Improving a minibinder against a thioredoxin family protein

The target is a thioredoxin family protein from Absicoccus, possibly a single domain of it: MKPVHTNEDYVKAMLQDSISVFLFTGFGCSDCVGMDTIIAHIQPKFANVSFYKVERDELSDLCRDLGVMSVPSFIAYRDGHEISRYVTPFRKTEQEVMDYVAMTVEKEYGNAKI

The starting design is a 64-residue minibinder: MKLSKEEAIKILKKAIKELSKGKPHKALSNEEFKEIYELIEKEGDEEIIKLFIIVVRKYSILKQ

Here is the predicted structure of the unmutated complex.
Amino acid sequence: MKPVHTNEDYVKAMLQDSISVFLFTGFGCSDCVGMDTIIAHIQPKFANVSFYKVERDELSDLCRDLGVMSVPSFIAYRDGHEISRYVTPFRKTEQEVMDYVAMTVEKEYGNAKI
Amino acid sequence: MKLSKEEAIKILKKAIKELSKGKPHKALSNEEFKEIYELIEKEGDEEIIKLFIIVVRKYSILKQ
Repeated sequence: MKPVHTNEDYVKAMLQDSISVFLFTGFGCSDCVGMDTIIAHIQPKFANVSFYKVERDELSDLCRDLGVMSVPSFIAYRDGHEISRYVTPFRKTEQEVMDYVAMTVEKEYGNAKI
Repeated sequence: MKLSKEEAIKILKKAIKELSKGKPHKALSNEEFKEIYELIEKEGDEEIIKLFIIVVRKYSILKQ
């Protein structure tokens, strides 16, 4: 999982022609515990998906502009457009995260199959 | 066509206005998007990046 330290890092990842999934975390976020392990388990199952980590407290203005007011949360992009988001204040299970990523892949590439 | 920084900022600000009116089809053309993408890759201007993030966010709200 690749760290995002600047708005430039974020936008360059957002603009890739493959799916970029951003995990948003916060300092002292107890519900964020174990998210790195969850992503490590999921990432090999989605070979064409890149995973990024954003620290809300490092990039607070970015998170505000994106409407990310809670952590842990996800937003997914491809080619500069937002595919989906999963923004809630609650802990997320590995299955919920896997379902979100699978739905995101199907939403973006399912239409291209036609 | 190569965009200057000033031209890109003008285009992005206009796109934000159109999106705020609920007119996503008038925000950015495919060509404007491509040229702004190339300018971000080349120069990484902070104001252009911030405006671009806002455009993407507002567009996603309207598609929902």

All structures here are computed, and every effect on binding is a judgment drawn from a predicted interface rather than a measurement.

Round 1 makes the replacement F52Y in the binder's third helix, and the design ranks about the same. Both rings lie against target V11, M14 and L15, and the tyrosine hydroxyl adds a hydrogen bond to the backbone of target G80. Elsewhere, binder E41 loses contact with target K12. A new hydrogen bond need not be a net gain, since a polar group gives up water to form it. F52 stays.

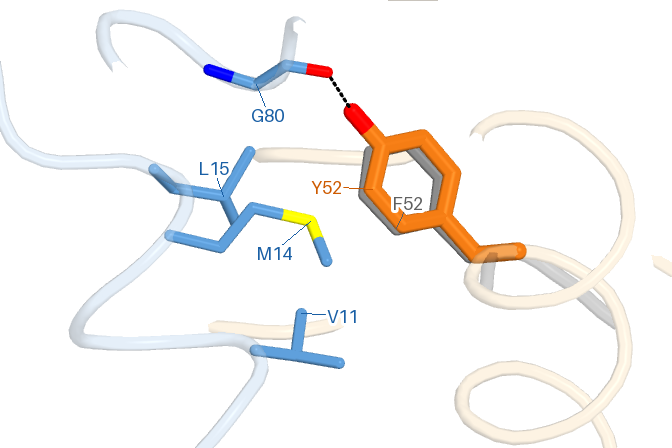
F52Y beside target V11, M14, L15 and G80, with the old side chain in gray, the new one in orange and target residues in blue. The close-ups each come from a single predicted structure, whose polar contacts are dashed; the text follows the consensus of the predictions, so the two can differ.

Round 2 combines Y37F and E41K in the second helix, and predicted affinity rises. Binder position 37 still rests on target L15, now without a hydroxyl, while K41 only grazes target K12, which the glutamate lay against. A less polar ring may suit the leucine, but the contacts offer no clear explanation, and neither replacement can be credited alone. Both enter the best design so far.

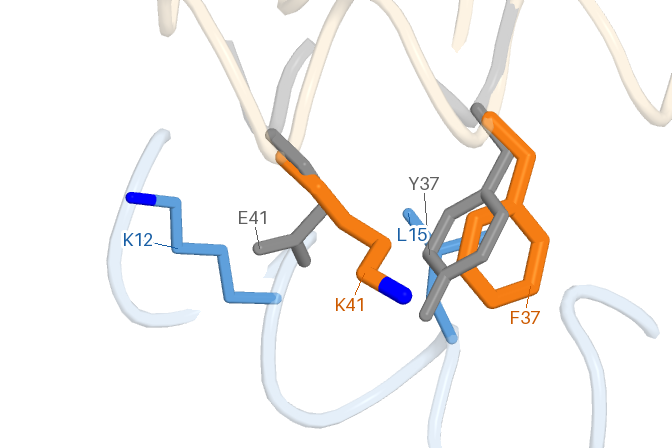
Y37F and E41K with target K12 and L15.

Round 3 tries I40M, also in the second helix, and the design ranks far lower. Methionine touches target V11 and L15 just as isoleucine does. Around it, however, binder F52 loses target V11 and binder I53 loses target N7, although binder E46 gains a hydrogen bond to that asparagine. The longer, more flexible side chain may unsettle the packing of its neighbors, so I40 is kept.

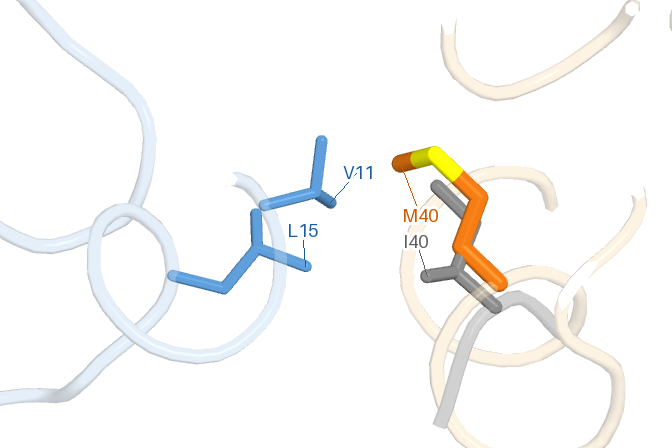
I40M with target V11 and L15.

In round 4, K50Y and R57I go into the third helix together, and predicted affinity falls sharply. Binder K50 has no steady contact to lose, whereas R57 lies against target L66 and hydrogen-bonds to its backbone, which an isoleucine side chain cannot do. The variant cannot be placed reliably on the target, and this round alone does not separate the two replacements. Both are dropped.

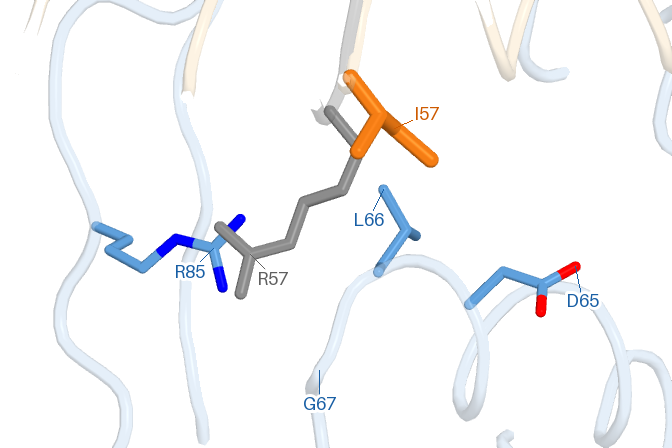
R57I with target D65, L66, G67 and R85.

Round 5 pairs I49K with I53L, and the result ranks far lower. In the best design so far, these third-helix isoleucines cover adjoining surfaces: I49 meets target N7, E8 and V11, and I53 meets target N7, V11, L62 and L66. The variant has no dependable binding pose. A charge beside the valine could be responsible, as could leucine's different branching, and neither replacement is retained.

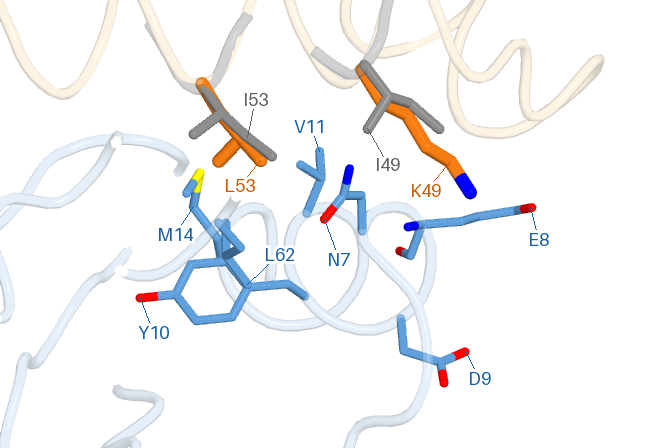
I49K and I53L, laid onto the earlier design's pose, with target N7, E8, V11, M14 and L62 among the residues drawn.

Round 6 tests R57I alone, and predicted affinity again drops steeply. With no trustworthy pose here either, this replacement is enough to reproduce the result of round 4. Binder R57 sits near the like charge of target R85, which might look like a flaw, but its reach and its hydrogen bond to the backbone of target L66 seem to outweigh any repulsion. The arginine stays.

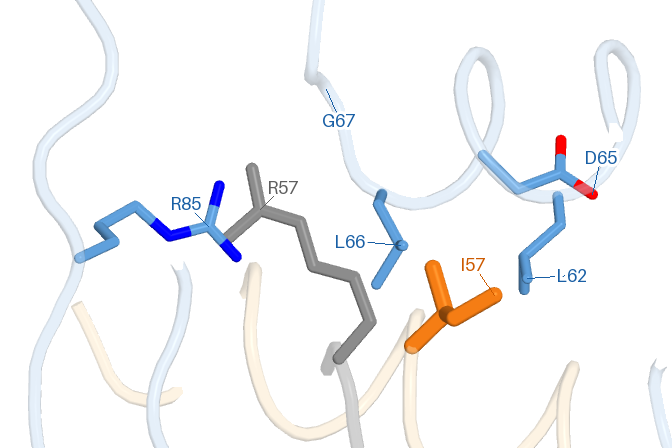
R57I with target L62, D65, L66, G67 and R85.

Round 7 introduces E46D and I53Y, which together rank far lower. Binder E46, near the start of the third helix, only brushes target N7, while I53 is fitted against target V11, L62 and L66. A bulky ring with a polar tip may not fit there, but the variant's placement is too uncertain to tell, and the aspartate could contribute. Both are set aside.

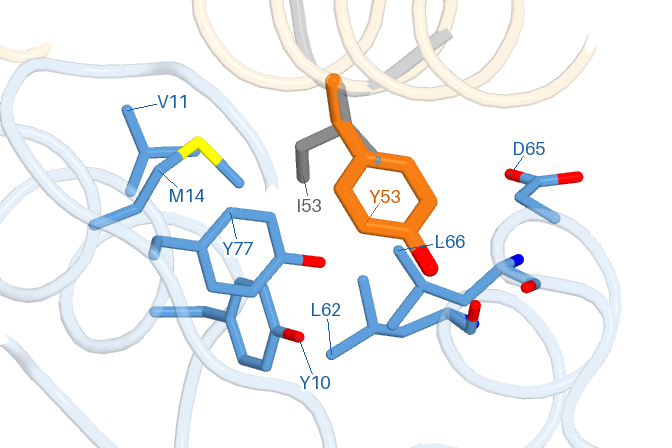
I53Y, laid onto the earlier design's pose, with target Y10, V11, M14, L62, D65, L66 and Y77.

Round 8 makes K41F, and the design ranks higher. Where the binder's lysine hardly reached target K12, phenylalanine lies against both K12 and L15. Most of a lysine side chain is hydrocarbon, so it can serve as a packing surface for a ring. The gain plausibly comes from this wider nonpolar contact, perhaps helped by removing a positive charge near another. F41 joins the best design so far.

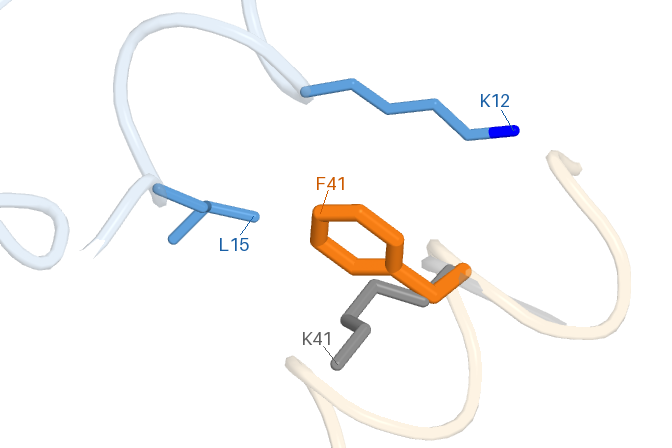
K41F with target K12 and L15.

With I53K in round 9, predicted affinity falls a long way. The model no longer settles on a pose. Binder I53 faces target V11, L62 and L66, nonpolar residues that would give a buried charge nothing to pair with. Since the variants carrying leucine and tyrosine also fared badly, albeit alongside other replacements, this site may select for shape as well as hydrophobicity. I53 remains.

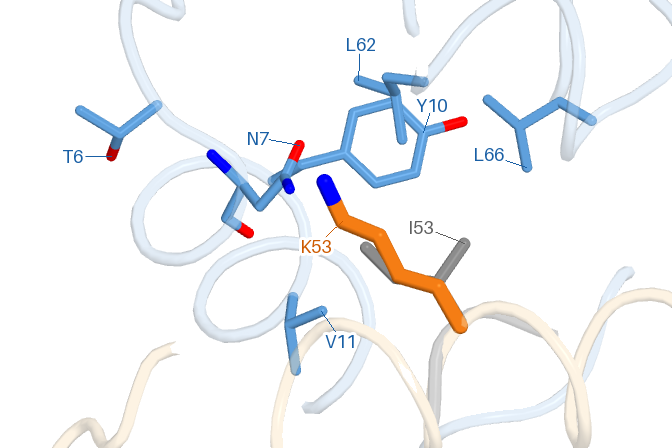
I53K, laid onto the earlier design's pose, with target T6, N7, Y10, V11, L62 and L66.

Round 10 brings K50R and R57M, and the pair ranks much lower. Binder R50 forms a salt bridge with target D65, but M57 loses the backbone hydrogen bond to target L66 and only skims D65, L66 and R85. Other contacts shift, and binder K63 loses its hydrogen bond to the backbone of target E82. Given round 6, losing R57 is the likelier cause, with the new salt bridge unable to compensate. Neither replacement is kept.

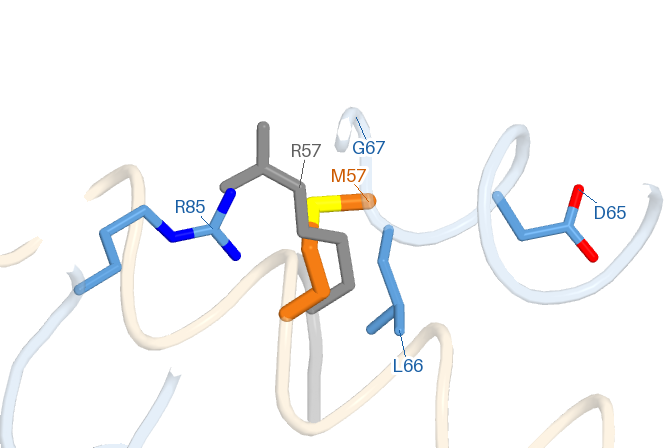
R57M with target D65, L66, G67 and R85.

Round 11 tries R57H with K63M, and predicted affinity is far lower. Binder H57 keeps both the packing and the backbone hydrogen bond at target L66, and adds a hydrogen bond to target R85. Near the binder's end, M63 gives up the lysine's bond to the backbone of target E82. Either replacement could be responsible, but preserving the bond to target L66 does not by itself protect the ranking. Both are discarded.

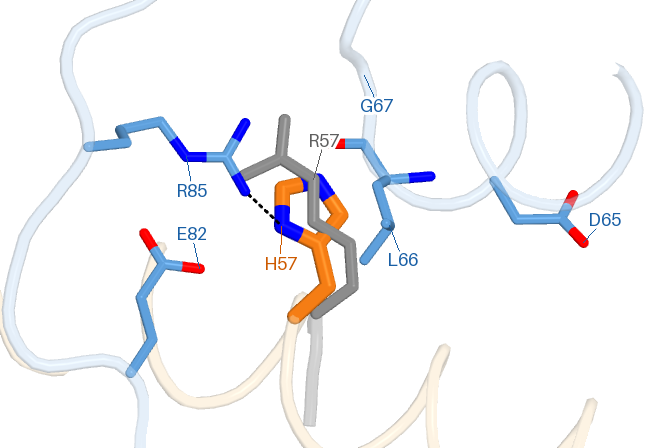
R57H with target D65, L66, G67, E82 and R85.

Round 12 places G44Y in the loop between the second and third helices, and the design ranks far lower. The glycine scarcely touches target E8, while tyrosine lies against target E8 and K12. Binder F33 also gains target G80, but binder I53 loses target N7 and binder K63 loses its hydrogen bond. Glycine allows backbone angles that other residues resist, so the added contact may come at the price of a strained turn. G44 is retained.

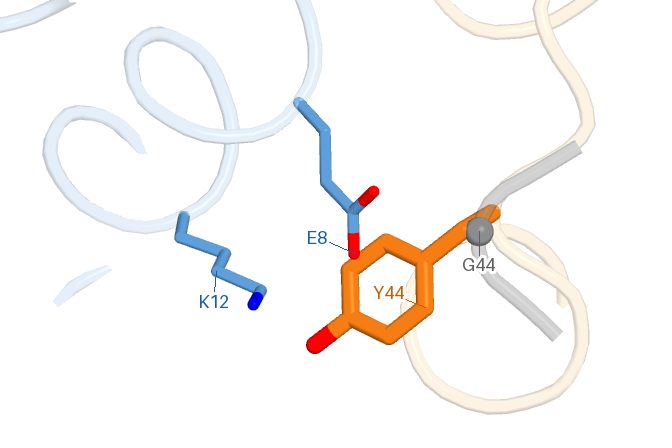
G44Y with target E8 and K12.

Round 13 makes S60N in the third helix, and predicted affinity falls markedly. Serine and asparagine both touch target E82 and hydrogen-bond to it, so the contacts do not explain the drop. Asparagine is larger and generally less comfortable in a helix, and either property might matter. The replacement is not carried forward.

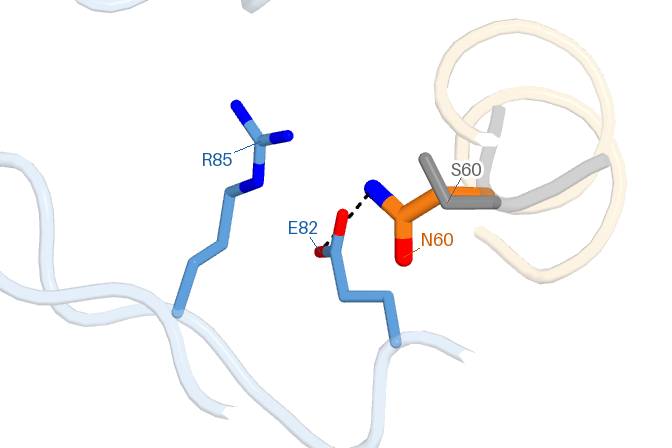
S60N with target E82 and R85.

Round 14 tries F37K, and predicted affinity rises. The binder's lysine keeps the contact with target L15 and adds a salt bridge to target D79, in a loop. Its hydrocarbon stem can apparently stand in for the ring while its charged tip reaches a partner. Binder F33 gains target G80, and binder K63 loses its backbone hydrogen bond, which suggests that bond is dispensable. K37 becomes part of the best design so far.

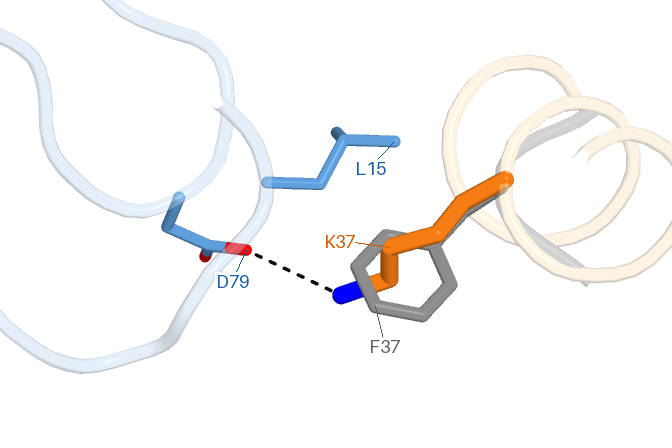
F37K with target L15 and D79.

Round 15 combines I40M and S60N, and the design ranks far lower, as it did with each separately. Both positions keep their target partners. As in round 3, binder F52 loses target V11 and binder I53 loses target N7, and now binder F33 also leaves target L15. A few new contacts elsewhere do not appear to make up for this, and both replacements are dropped.

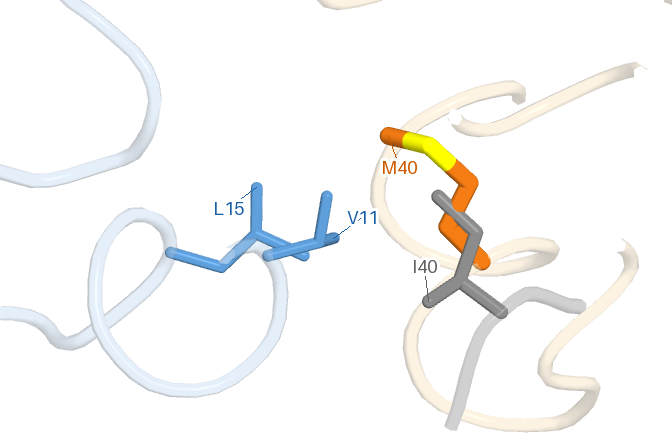
I40M with target V11 and L15.

Round 16 makes N30K and S60A, and the design ranks higher. Binder position 30, in the second helix, has no steady target contact before or after. A60 still touches target E82 but cannot hydrogen-bond to it. Alanine is small and favors helices, which would fit the poor showing of asparagine here, although N30K may contribute indirectly and the two are not separated. Both are carried forward.

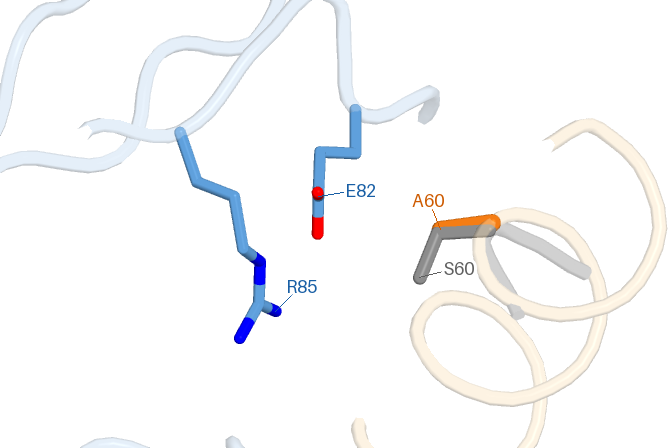
S60A with target E82 and R85.

Round 17 pairs F33D with K63E, and predicted affinity is essentially unchanged. Binder F33, in the second helix, lies against target L15, D79 and G80, whereas aspartate makes no steady contact. Position 63 stays marginal, just grazing target E82. Binder K37 trades its salt bridge with target D79 for a hydrogen bond to that residue's backbone. The contacts do not show why these losses cost so little, and the best design so far stands.

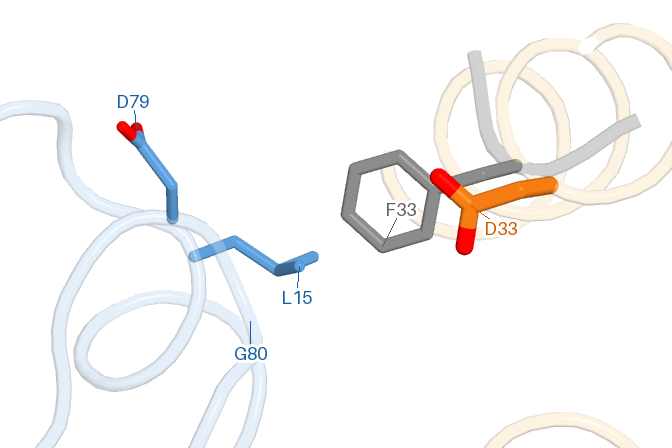
F33D with target L15, D79 and G80.

Round 18 tries I40M with R57D, and the design ranks far lower. Binder M40 keeps target V11 but loses L15. Binder D57 forms a salt bridge with target R85, yet forfeits the backbone hydrogen bond to target L66 and sits near the like charge of target E82. Because I40M is damaging by itself, the charge reversal cannot be judged separately. Neither is adopted.

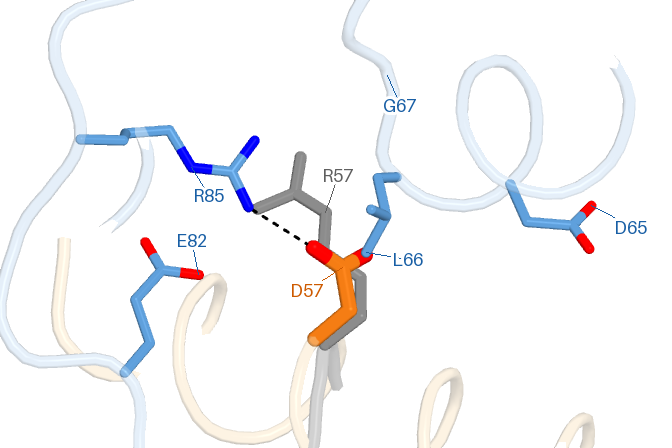
R57D with target D65, L66, G67, E82 and R85.

The best design overall comes from round 16 and differs from the start by N30K, Y37K, E41F and S60A. It ranks far higher than the starting design, and its interface is predicted with confidence.

Its sequence is: MKLSKEEAIKILKKAIKELSKGKPHKALSKEEFKEIKELIFKEGDEEIIKLFIIVVRKYAILKQ

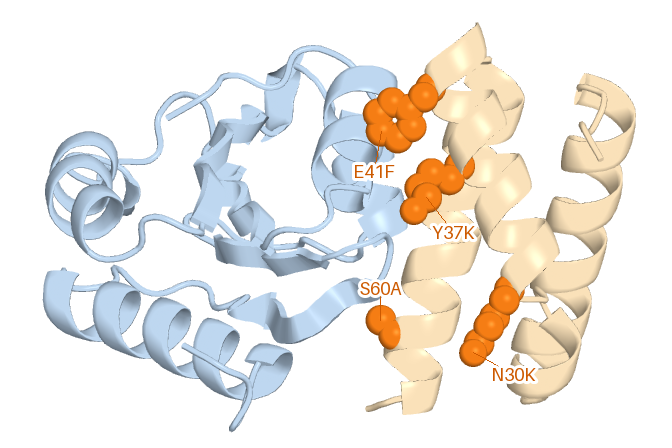
The whole final complex, with the target in pale blue, the binder in pale orange and side chains that differ from the start as orange spheres.

The predictions favor a binder that covers target V11, M14, L15, L62 and L66 with closely fitting nonpolar side chains. Binder I40, I49, F52 and I53 supply that core, with tyrosine tolerated at 52, and the untested V56 extends it to target Y77. Around it, they favor an aromatic ring at binder position 41 against target K12 and L15, lysine at 37 reaching target D79, and arginine at 57 along target L66. A small residue seems to suit position 60, with alanine preferred in the company of K30, while positions 33 and 63 look more forgiving.

The predictions argue against methionine at binder position 40, tyrosine at loop position 44, lysine at 53 and asparagine at 60, and every variant lacking R57 ranks far lower. New hydrogen bonds and salt bridges appear worthwhile only when the core packing and that arginine are preserved.